# Recognition of an ACT domain-containing protein by a nanobody

The starting design is a 112-residue nanobody set against an ACT domain-containing protein from Desulfosarcina ovata. All structures and effects described here come from computation, not from experiment. Residues are numbered sequentially along each chain, without an antibody numbering scheme.

Target: MTLNLKLLPDHLAVCRLPAKRAVPAWALSGTLHAIVWTTEETSIVCQAADVPEDVRAERGWRALAIDGPLDFALTGILVKIAQPLSDAGIPIFALSTFDTDYVLVKDSNLKRAINALAEAGHHVQSIP

Starting design: EVQLVESGGGLVQAGGSLRLSCVASGIDLSDDVTAWYRQPPGNERDWVATIYKERTSYADSVKGRFTVSRDNAKNTLYLQMNSLEPEDTATYYCWDISDDIWGQGTLVTVSS

Predicted complex (target, then binder):
Amino acid sequence: MTLNLKLLPDHLAVCRLPAKRAVPAWALSGTLHAIVWTTEETSIVCQAADVPEDVRAERGWRALAIDGPLDFALTGILVKIAQPLSDAGIPIFALSTFDTDYVLVKDSNLKRAINALAEAGHHVQSIP
Amino acid sequence: EVQLVESGGGLVQAGGSLRLSCVASGIDLSDDVTAWYRQPPGNERDWVATIYKERTSYADSVKGRFTVSRDNAKNTLYLQMNSLEPEDTATYYCWDISDDIWGQGTLVTVSS
Repeated sequence: MTLNLKLLPDHLAVCRLPAKRAVPAWALSGTLHAIVWTTEETSIVCQAADVPEDVRAERGWRALAIDGPLDFALTGILVKIAQPLSDAGIPIFALSTFDTDYVLVKDSNLKRAINALAEAGHHVQSIP
Repeated sequence: EVQLVESGGGLVQAGGSLRLSCVASGIDLSDDVTAWYRQPPGNERDWVATIYKERTSYADSVKGRFTVSRDNAKNTLYLQMNSLEPEDTATYYCWDISDDIWGQGTLVTVSS
């Protein structure tokens, strides 16, 4: 199955805060941002430029969005993207929303990721 | 220094043809996903066509009229545009998606 993906313009960070933290104001900008609370941590994806320097974060992420909306009955959508990237040795960070999935890769791996997805038959585009 | 340079744009009457070229230096296009985009006056850039190795894909609005190709020996991406319509008027850009590098654009004006 061929999927269409879009490379988002955001330059993202994945941040770790202690559990039970309120949403910081700096986490709320950009095309894509996400906050997940667990009993163990507050995990944040947001614009890297907005993250204070003293926050524990992995910077340098770019996001590939699978064109949606995806039907909830579909299976294997994320794995069709994750498998070629895994076969190419590329670490990912994945997010799901109501409409679709997002796969983040480090900027240093972006060329390899795009080529691996194209080799697997998927189409990658960008929003200018 | 990596550079993409588009050429071949100009004024053409509806129904006419143009061939755009995008010459790359500092990178090798043959291993990359490369594409043509266009920006109509006052609008955002729209995807036109993509090529990776022997595989091509096209926006619905240009299927059957436009053909993307690549000459690896010349490190050049082409867009053959036939049956041009006034709605095809735009600045056309080549983009190496794999290396995230854009050209500066070439203007195509299609008059009725």

The binder's three CDR loops gather around a target helix. Its V33, Y52 and I97 lie against the helix, while D32 and D99 pair with target K111, and K53 pairs with target E119. Binder D100 reaches target R62 on a strand. The framework residues Y37, R45, W47 and W102, together with W95 of CDR3, meet the target's C-terminal stretch from Q125 to P128.

Each step mutates the reference, the best design so far, which at first is the starting design.

## Step 1: D99→E

D99 in CDR3 rests against target K111 and forms a salt bridge with it. The mutation lengthens the side chain by one methylene. The D99→E variant's predicted affinity for the target decreases. No reliable pose emerges, so there are no contacts to explain why this conservative change fails in the starting background.

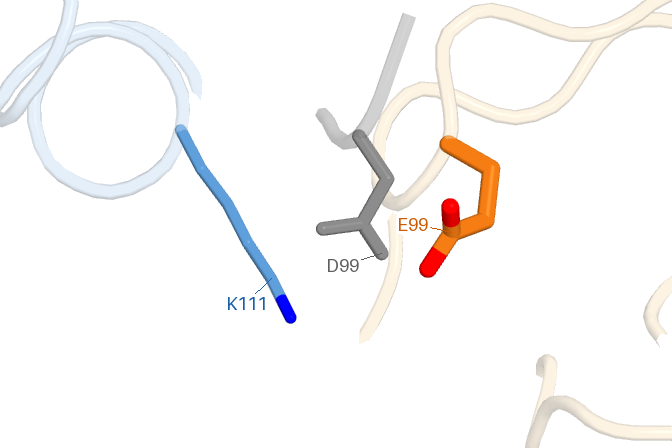
D99→E beside target K111, with the old side chain in gray, the new one in orange and the target in blue. The close-ups each come from a single predicted structure, whose polar contacts are dashed; the text follows the consensus of the predictions, so the two can differ.

## Step 2: I97→V

I97 in CDR3 lies between target I114 on the helix and V124 on a strand. All told, the I97→V variant is predicted to bind the target far more strongly, and it becomes the reference.

Valine keeps both partners. Binder R55 gains a salt bridge to target E119, Y37 settles against target S126, and E44 replaces R45 at target P128, while D99 loses its packing with target K111. The smaller side chain probably lets the surrounding interface seat better.

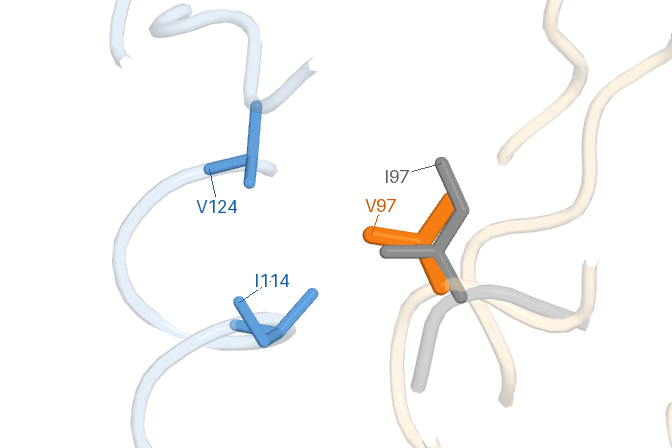
I97→V with target I114 and V124.

## Step 3: R55→K

R55 in CDR2 hydrogen-bonds to the backbone of target A118 and E119 and forms a salt bridge with E119. In this model, R55→K appears to leave the binder worse at binding the target. Of those interactions, lysine retains only the bond to the E119 backbone. Positive charge alone seems insufficient, as arginine's broad guanidinium group can serve several acceptors at once.

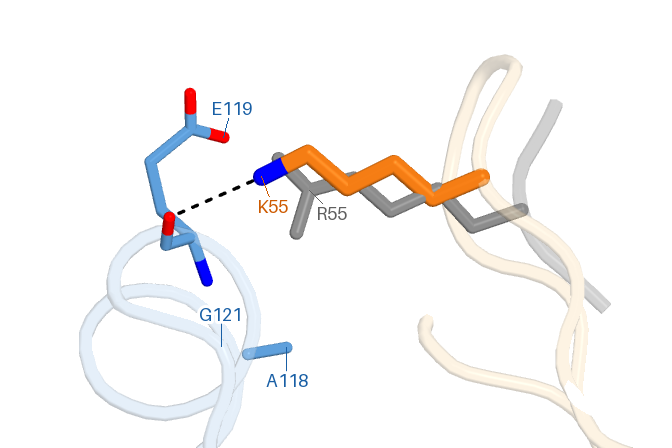
R55→K with target A118, E119 and G121.

## Step 4: S57→K

S57 in CDR2 only grazes target H123. Carrying S57→K, the binder is expected to attach to the target more firmly, and the mutation is kept. Lysine lies against H123, as does binder W47. The benefit plausibly comes from reach, with the longer chain covering a strand residue that serine leaves largely untouched.

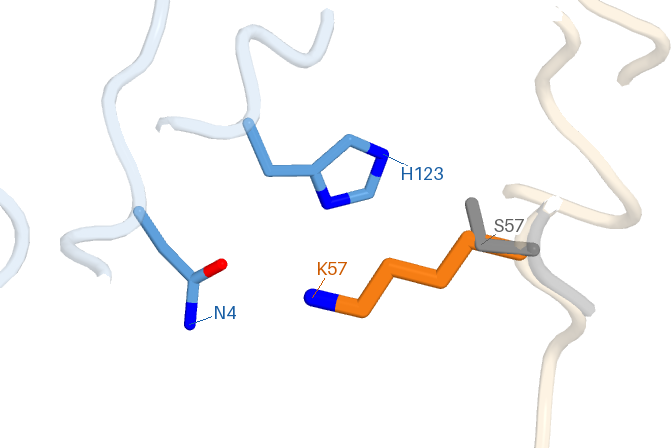
S57→K with target N4 and H123.

## Step 5: Y52→N, K53→H and D99→Y

In CDR2, Y52 covers target A118 and E119 and hydrogen-bonds to E119, which also pairs with binder K53. D99 pairs with target K111. After Y52→N, K53→H and D99→Y, the modelled binder holds on to the target far more loosely than the reference does.

It also adopts a different pose. N52 still touches and hydrogen-bonds to target E119, but H53 has no lasting partner and Y99 merely brushes target I127. Losing the salt bridges and the ring at position 52 could each contribute.

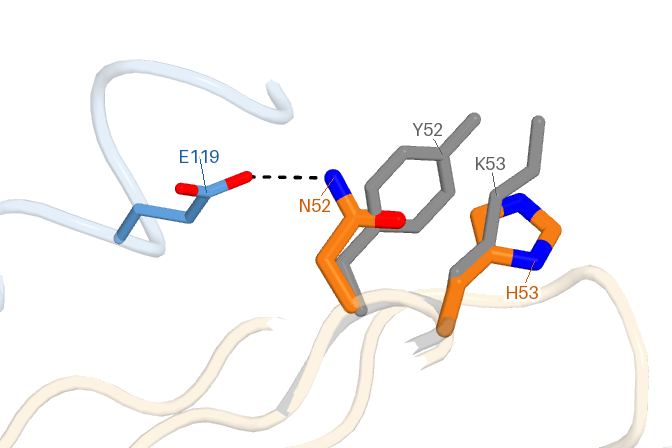
Y52→N and K53→H near target E119, with the old binder laid onto the new pose.

## Step 6: L29→I, T34→L and D99→E

L29 and T34 in CDR1 make no persistent contact with the target, while D99 has its salt bridge to target K111. With L29→I, T34→L and D99→E installed, the design is predicted to be a superior binder. All three pass into the reference.

E99 keeps the salt bridge, I29 and L34 stay off the target, and binder Y52 gains contact with target N115. The CDR1 changes may adjust the loop's shape, but no single mutation can be credited. D99→E was unfavorable in step 1, so either its effect depends on the background or its companions outweigh it.

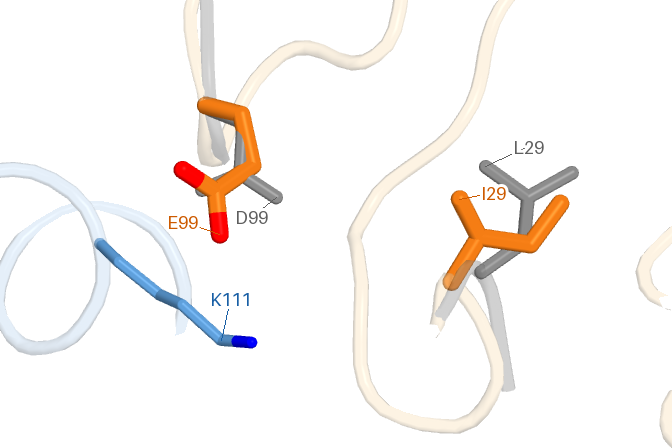
D99→E and L29→I, shown with target K111.

## Step 7: Y52→F

Y52 now lies across target N115, A118 and E119, with a hydrogen bond to E119. The Y52→F variant's computed affinity for the target is roughly maintained, and the reference keeps tyrosine. Phenylalanine covers the same residues without the hydrogen bond, which suggests that the hydroxyl adds little.

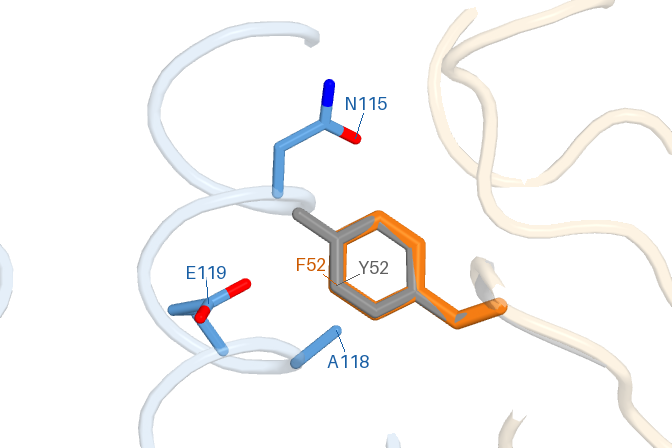
Y52→F with target N115, A118 and E119.

## Step 8: Y52→N

Here the same ring, spanning target N115, A118 and E119, gives way to a small amide. Overall, the Y52→N variant is predicted to bind the target far more weakly. It has no dependable pose. Read alongside the phenylalanine result, this points to the broad aromatic surface as the feature that suits the helix.

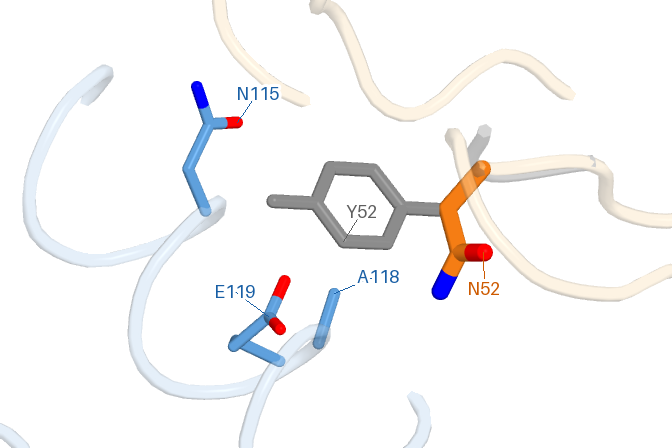
Y52→N with target N115, A118 and E119, the variant laid onto the earlier design's pose.

## Step 9: D31→F, R55→S and V97→L

D31 in CDR1 makes a backbone hydrogen bond to target N115, R55 engages target A118 and E119, and V97 meets target I114 and V124. In this model, D31→F, R55→S and V97→L appear to leave the binder much worse at binding the target. The variant cannot be placed with confidence. Removing the guanidinium and enlarging residue 97 are both plausible causes, and the part played by F31 is unknown.

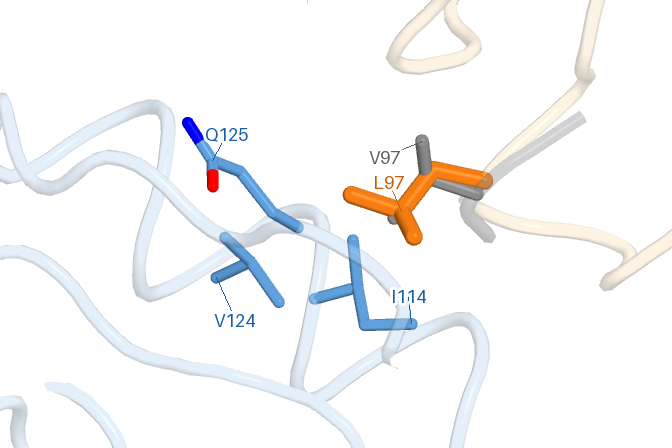
V97→L with target I114, V124 and Q125.

## Step 10: V33→F, S98→L and D100→E

V33 in CDR1 touches target I114. In CDR3, S98 sits against target K111 and I114 and hydrogen-bonds to N115, while D100 touches target L7 and pairs with R62. Carrying V33→F, S98→L and D100→E, the binder is expected to attach far less firmly. No trustworthy pose is found. All three side chains grow, so crowding is a reasonable guess, though it cannot be assigned to one position.

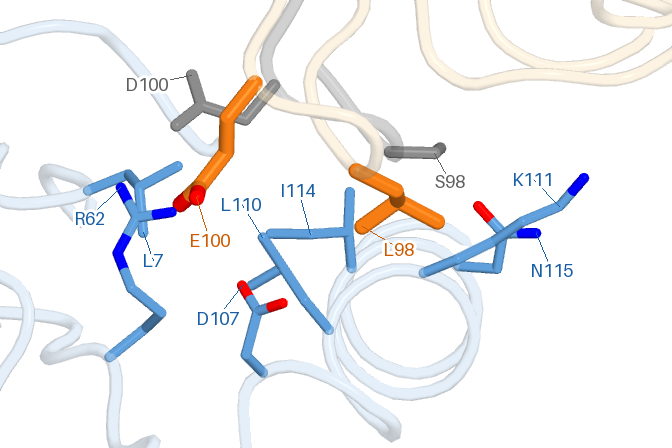
S98→L and D100→E, laid onto the earlier design's pose, among target residues including L7, R62, K111, I114 and N115.

## Step 11: Y52→E, S98→N and E99→A

All three original residues face the target helix: Y52 at N115, A118 and E119, S98 at K111, I114 and N115, and E99 at K111. After Y52→E, S98→N and E99→A, the binder's predicted hold on the target is far looser than the reference's.

The pose changes, and none of the new residues keeps a stable contact. In the former pose, E52 would bring a negative charge close to target E119, and A99 could form no salt bridge. Either may contribute, as may the larger residue at 98.

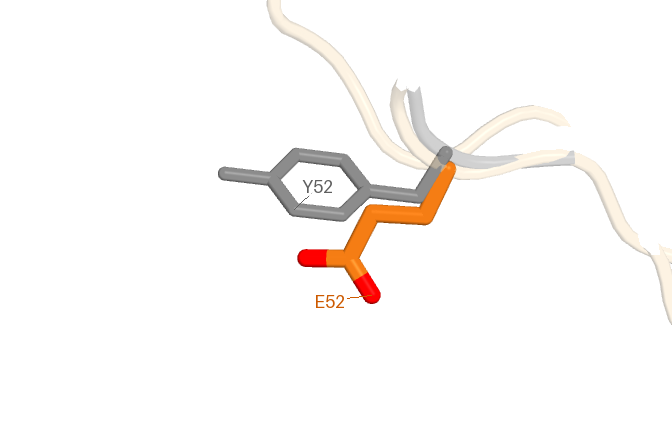
Y52→E, with the old binder laid onto the new pose and no target residue close enough to draw.

## Step 12: V33→S, R55→I and V97→I

V33 and V97 share target I114, V97 also meets target V124, and R55 bonds to target A118 and E119. With V33→S, R55→I and V97→I installed, the design is computed to be a greatly inferior binder.

S33 only skims target I114, N115 and A118, and I55 hardly reaches A118. I97 keeps both hydrophobic partners but reverses step 2. Thinner packing, lost polar bonds and extra bulk at 97 probably act together.

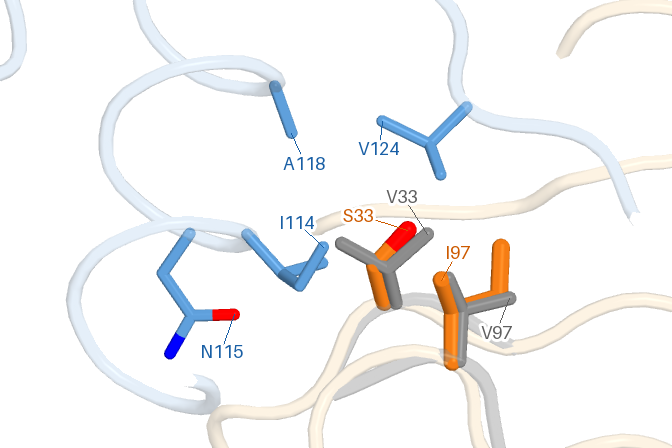
V97→I and V33→S with target I114, N115, A118 and V124.

## Step 13: W95→T

W95 in CDR3 spreads over target L7, Q125 and S126. The W95→T variant's predicted affinity for the target falls. Threonine keeps only a glancing contact with S126. Binder S98 loses target I114, and R45 and W102 replace E44 at target P128. A small side chain apparently cannot span the distance from the target's L7 to its C-terminal stretch as the indole does.

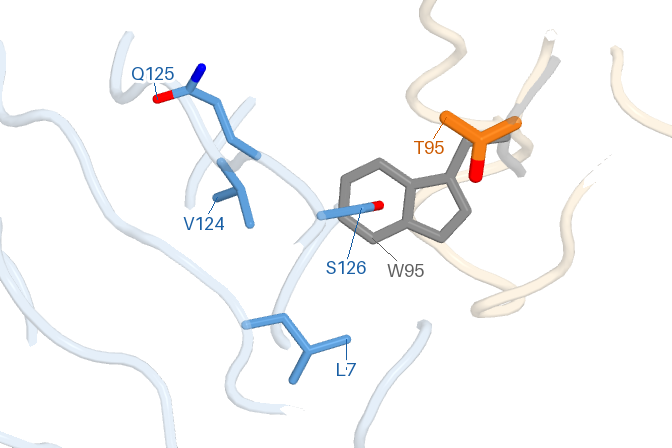
W95→T with target L7, V124, Q125 and S126.

## Step 14: D28→G

D28 in CDR1 lies at the rim of the interface, just within reach of target K111. On balance, the D28→G variant binds the target much as before in the model, and the reference stands. Glycine makes no regular contact, and binder Y52 loses its contact with target N115. The aspartate is probably dispensable because binder D32 and E99 already pair with target K111.

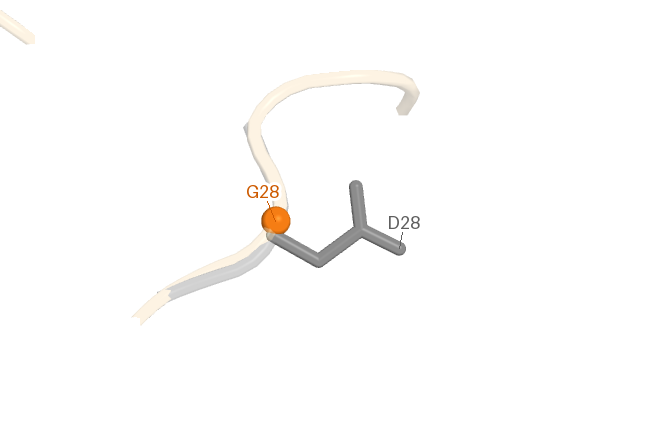
D28→G, with no target residue near enough to be drawn.

## Step 15: S98→R

S98 nestles against target K111 and I114 and hydrogen-bonds to N115. In this model, S98→R appears to leave the binder far worse at binding the target. Without a reliable pose the cause is conjecture, but arginine would put bulk into a close-fitting site and a positive charge beside target K111.

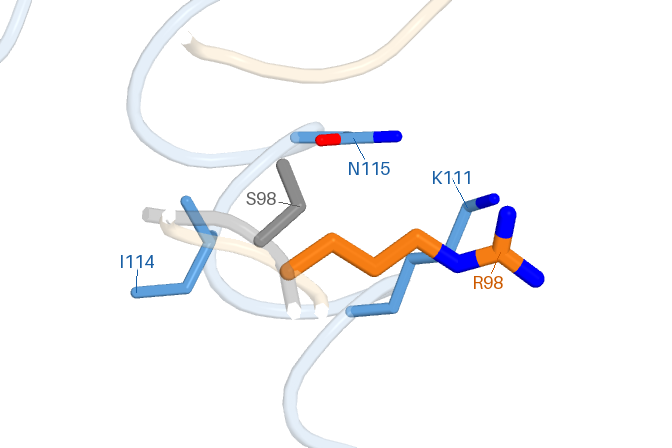
S98→R with target K111, I114 and N115, the variant laid onto the earlier design's pose.

## Step 16: D100→T

D100 leans on target L7 and forms a salt bridge with target R62. Carrying D100→T, the binder is predicted to attach much less firmly.

Threonine loses the bridge and makes only faint contact with target L7, L110 and I114. Although binder E99 gains packing against target K111, Y37, E44 and Y52 lose theirs with target S126, P128 and N115, respectively. The charge pair may therefore help to position the wider interface.

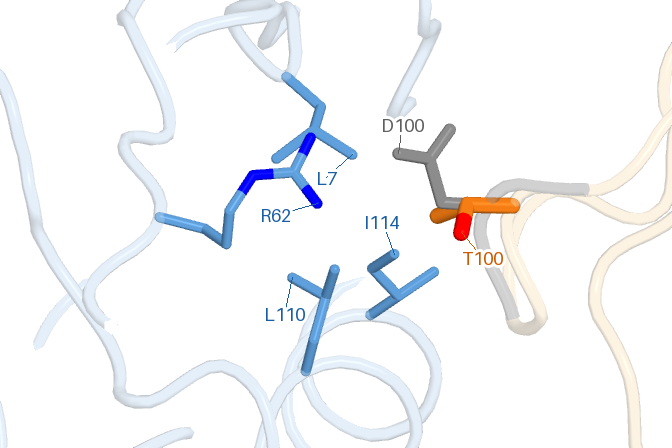
D100→T with target L7, R62, L110 and I114.

## Step 17: V97→L

V97 sits between target I114 and V124, and leucine adds a carbon and moves the branch point outward. After V97→L, the binder is expected to hold on to the target far more loosely than the reference does.

Leucine keeps both partners and also reaches target Q125 and S126. Binder E99 and W102 gain packing with target K111 and P128, but Y37, E44 and Y52 lose the same contacts as in step 16. Like isoleucine, leucine seems too large to let its neighbors seat well, however much of the target it touches itself.

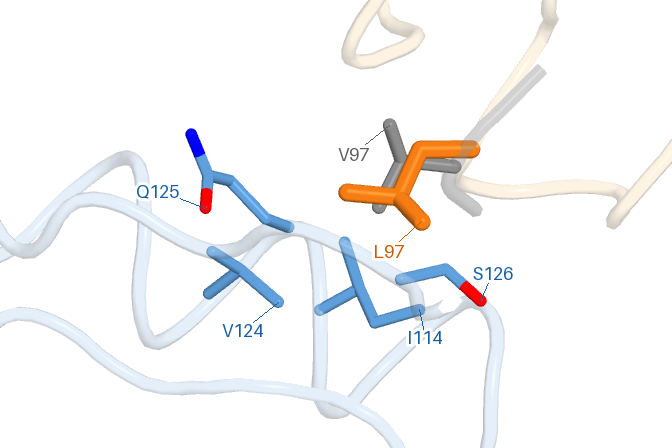
V97→L with target I114, V124, Q125 and S126.

## The resulting design

The best design overall is the reference established in step 6. It carries L29→I, T34→L, S57→K, I97→V and D99→E, and it is predicted to bind far more strongly than the starting design, with a confidently modelled interface.

Final design: EVQLVESGGGLVQAGGSLRLSCVASGIDISDDVLAWYRQPPGNERDWVATIYKERTKYADSVKGRFTVSRDNAKNTLYLQMNSLEPEDTATYYCWDVSEDIWGQGTLVTVSS

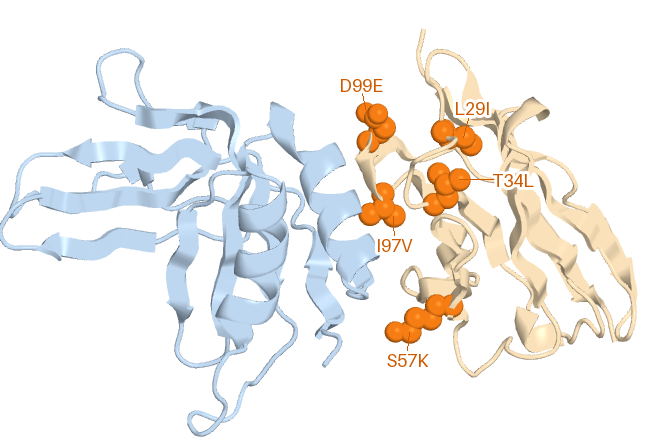
The whole final complex, with the target in pale blue, the binder in pale orange and the side chains that differ from the start as orange spheres.

## What this target wants from a binder

At the center, the predictions favor compact side chains. Valine at binder position 97 suits target I114 and V124 better than isoleucine or leucine. Serine is favored at 98, beside the helix, although only arginine is tested there alone. V33 shares target I114, but its importance is not isolated.

Around this center, they favor aromatic surfaces: tyrosine or phenylalanine at binder position 52 and tryptophan at 95. Lysine is preferred to serine at 57, though in the final model it is binder W47 and T50 that hold target H123.

The favored charged residues are arginine at 55, for target E119 and the adjoining backbone, and aspartate at 100, for target R62. The final design also pairs D32 and E99 with target K111, and K53 with target E119. The predictions argue against enlarging 97 or 98, removing the rings at 52 or 95, exchanging R55 even for lysine, and giving up the charge at 100.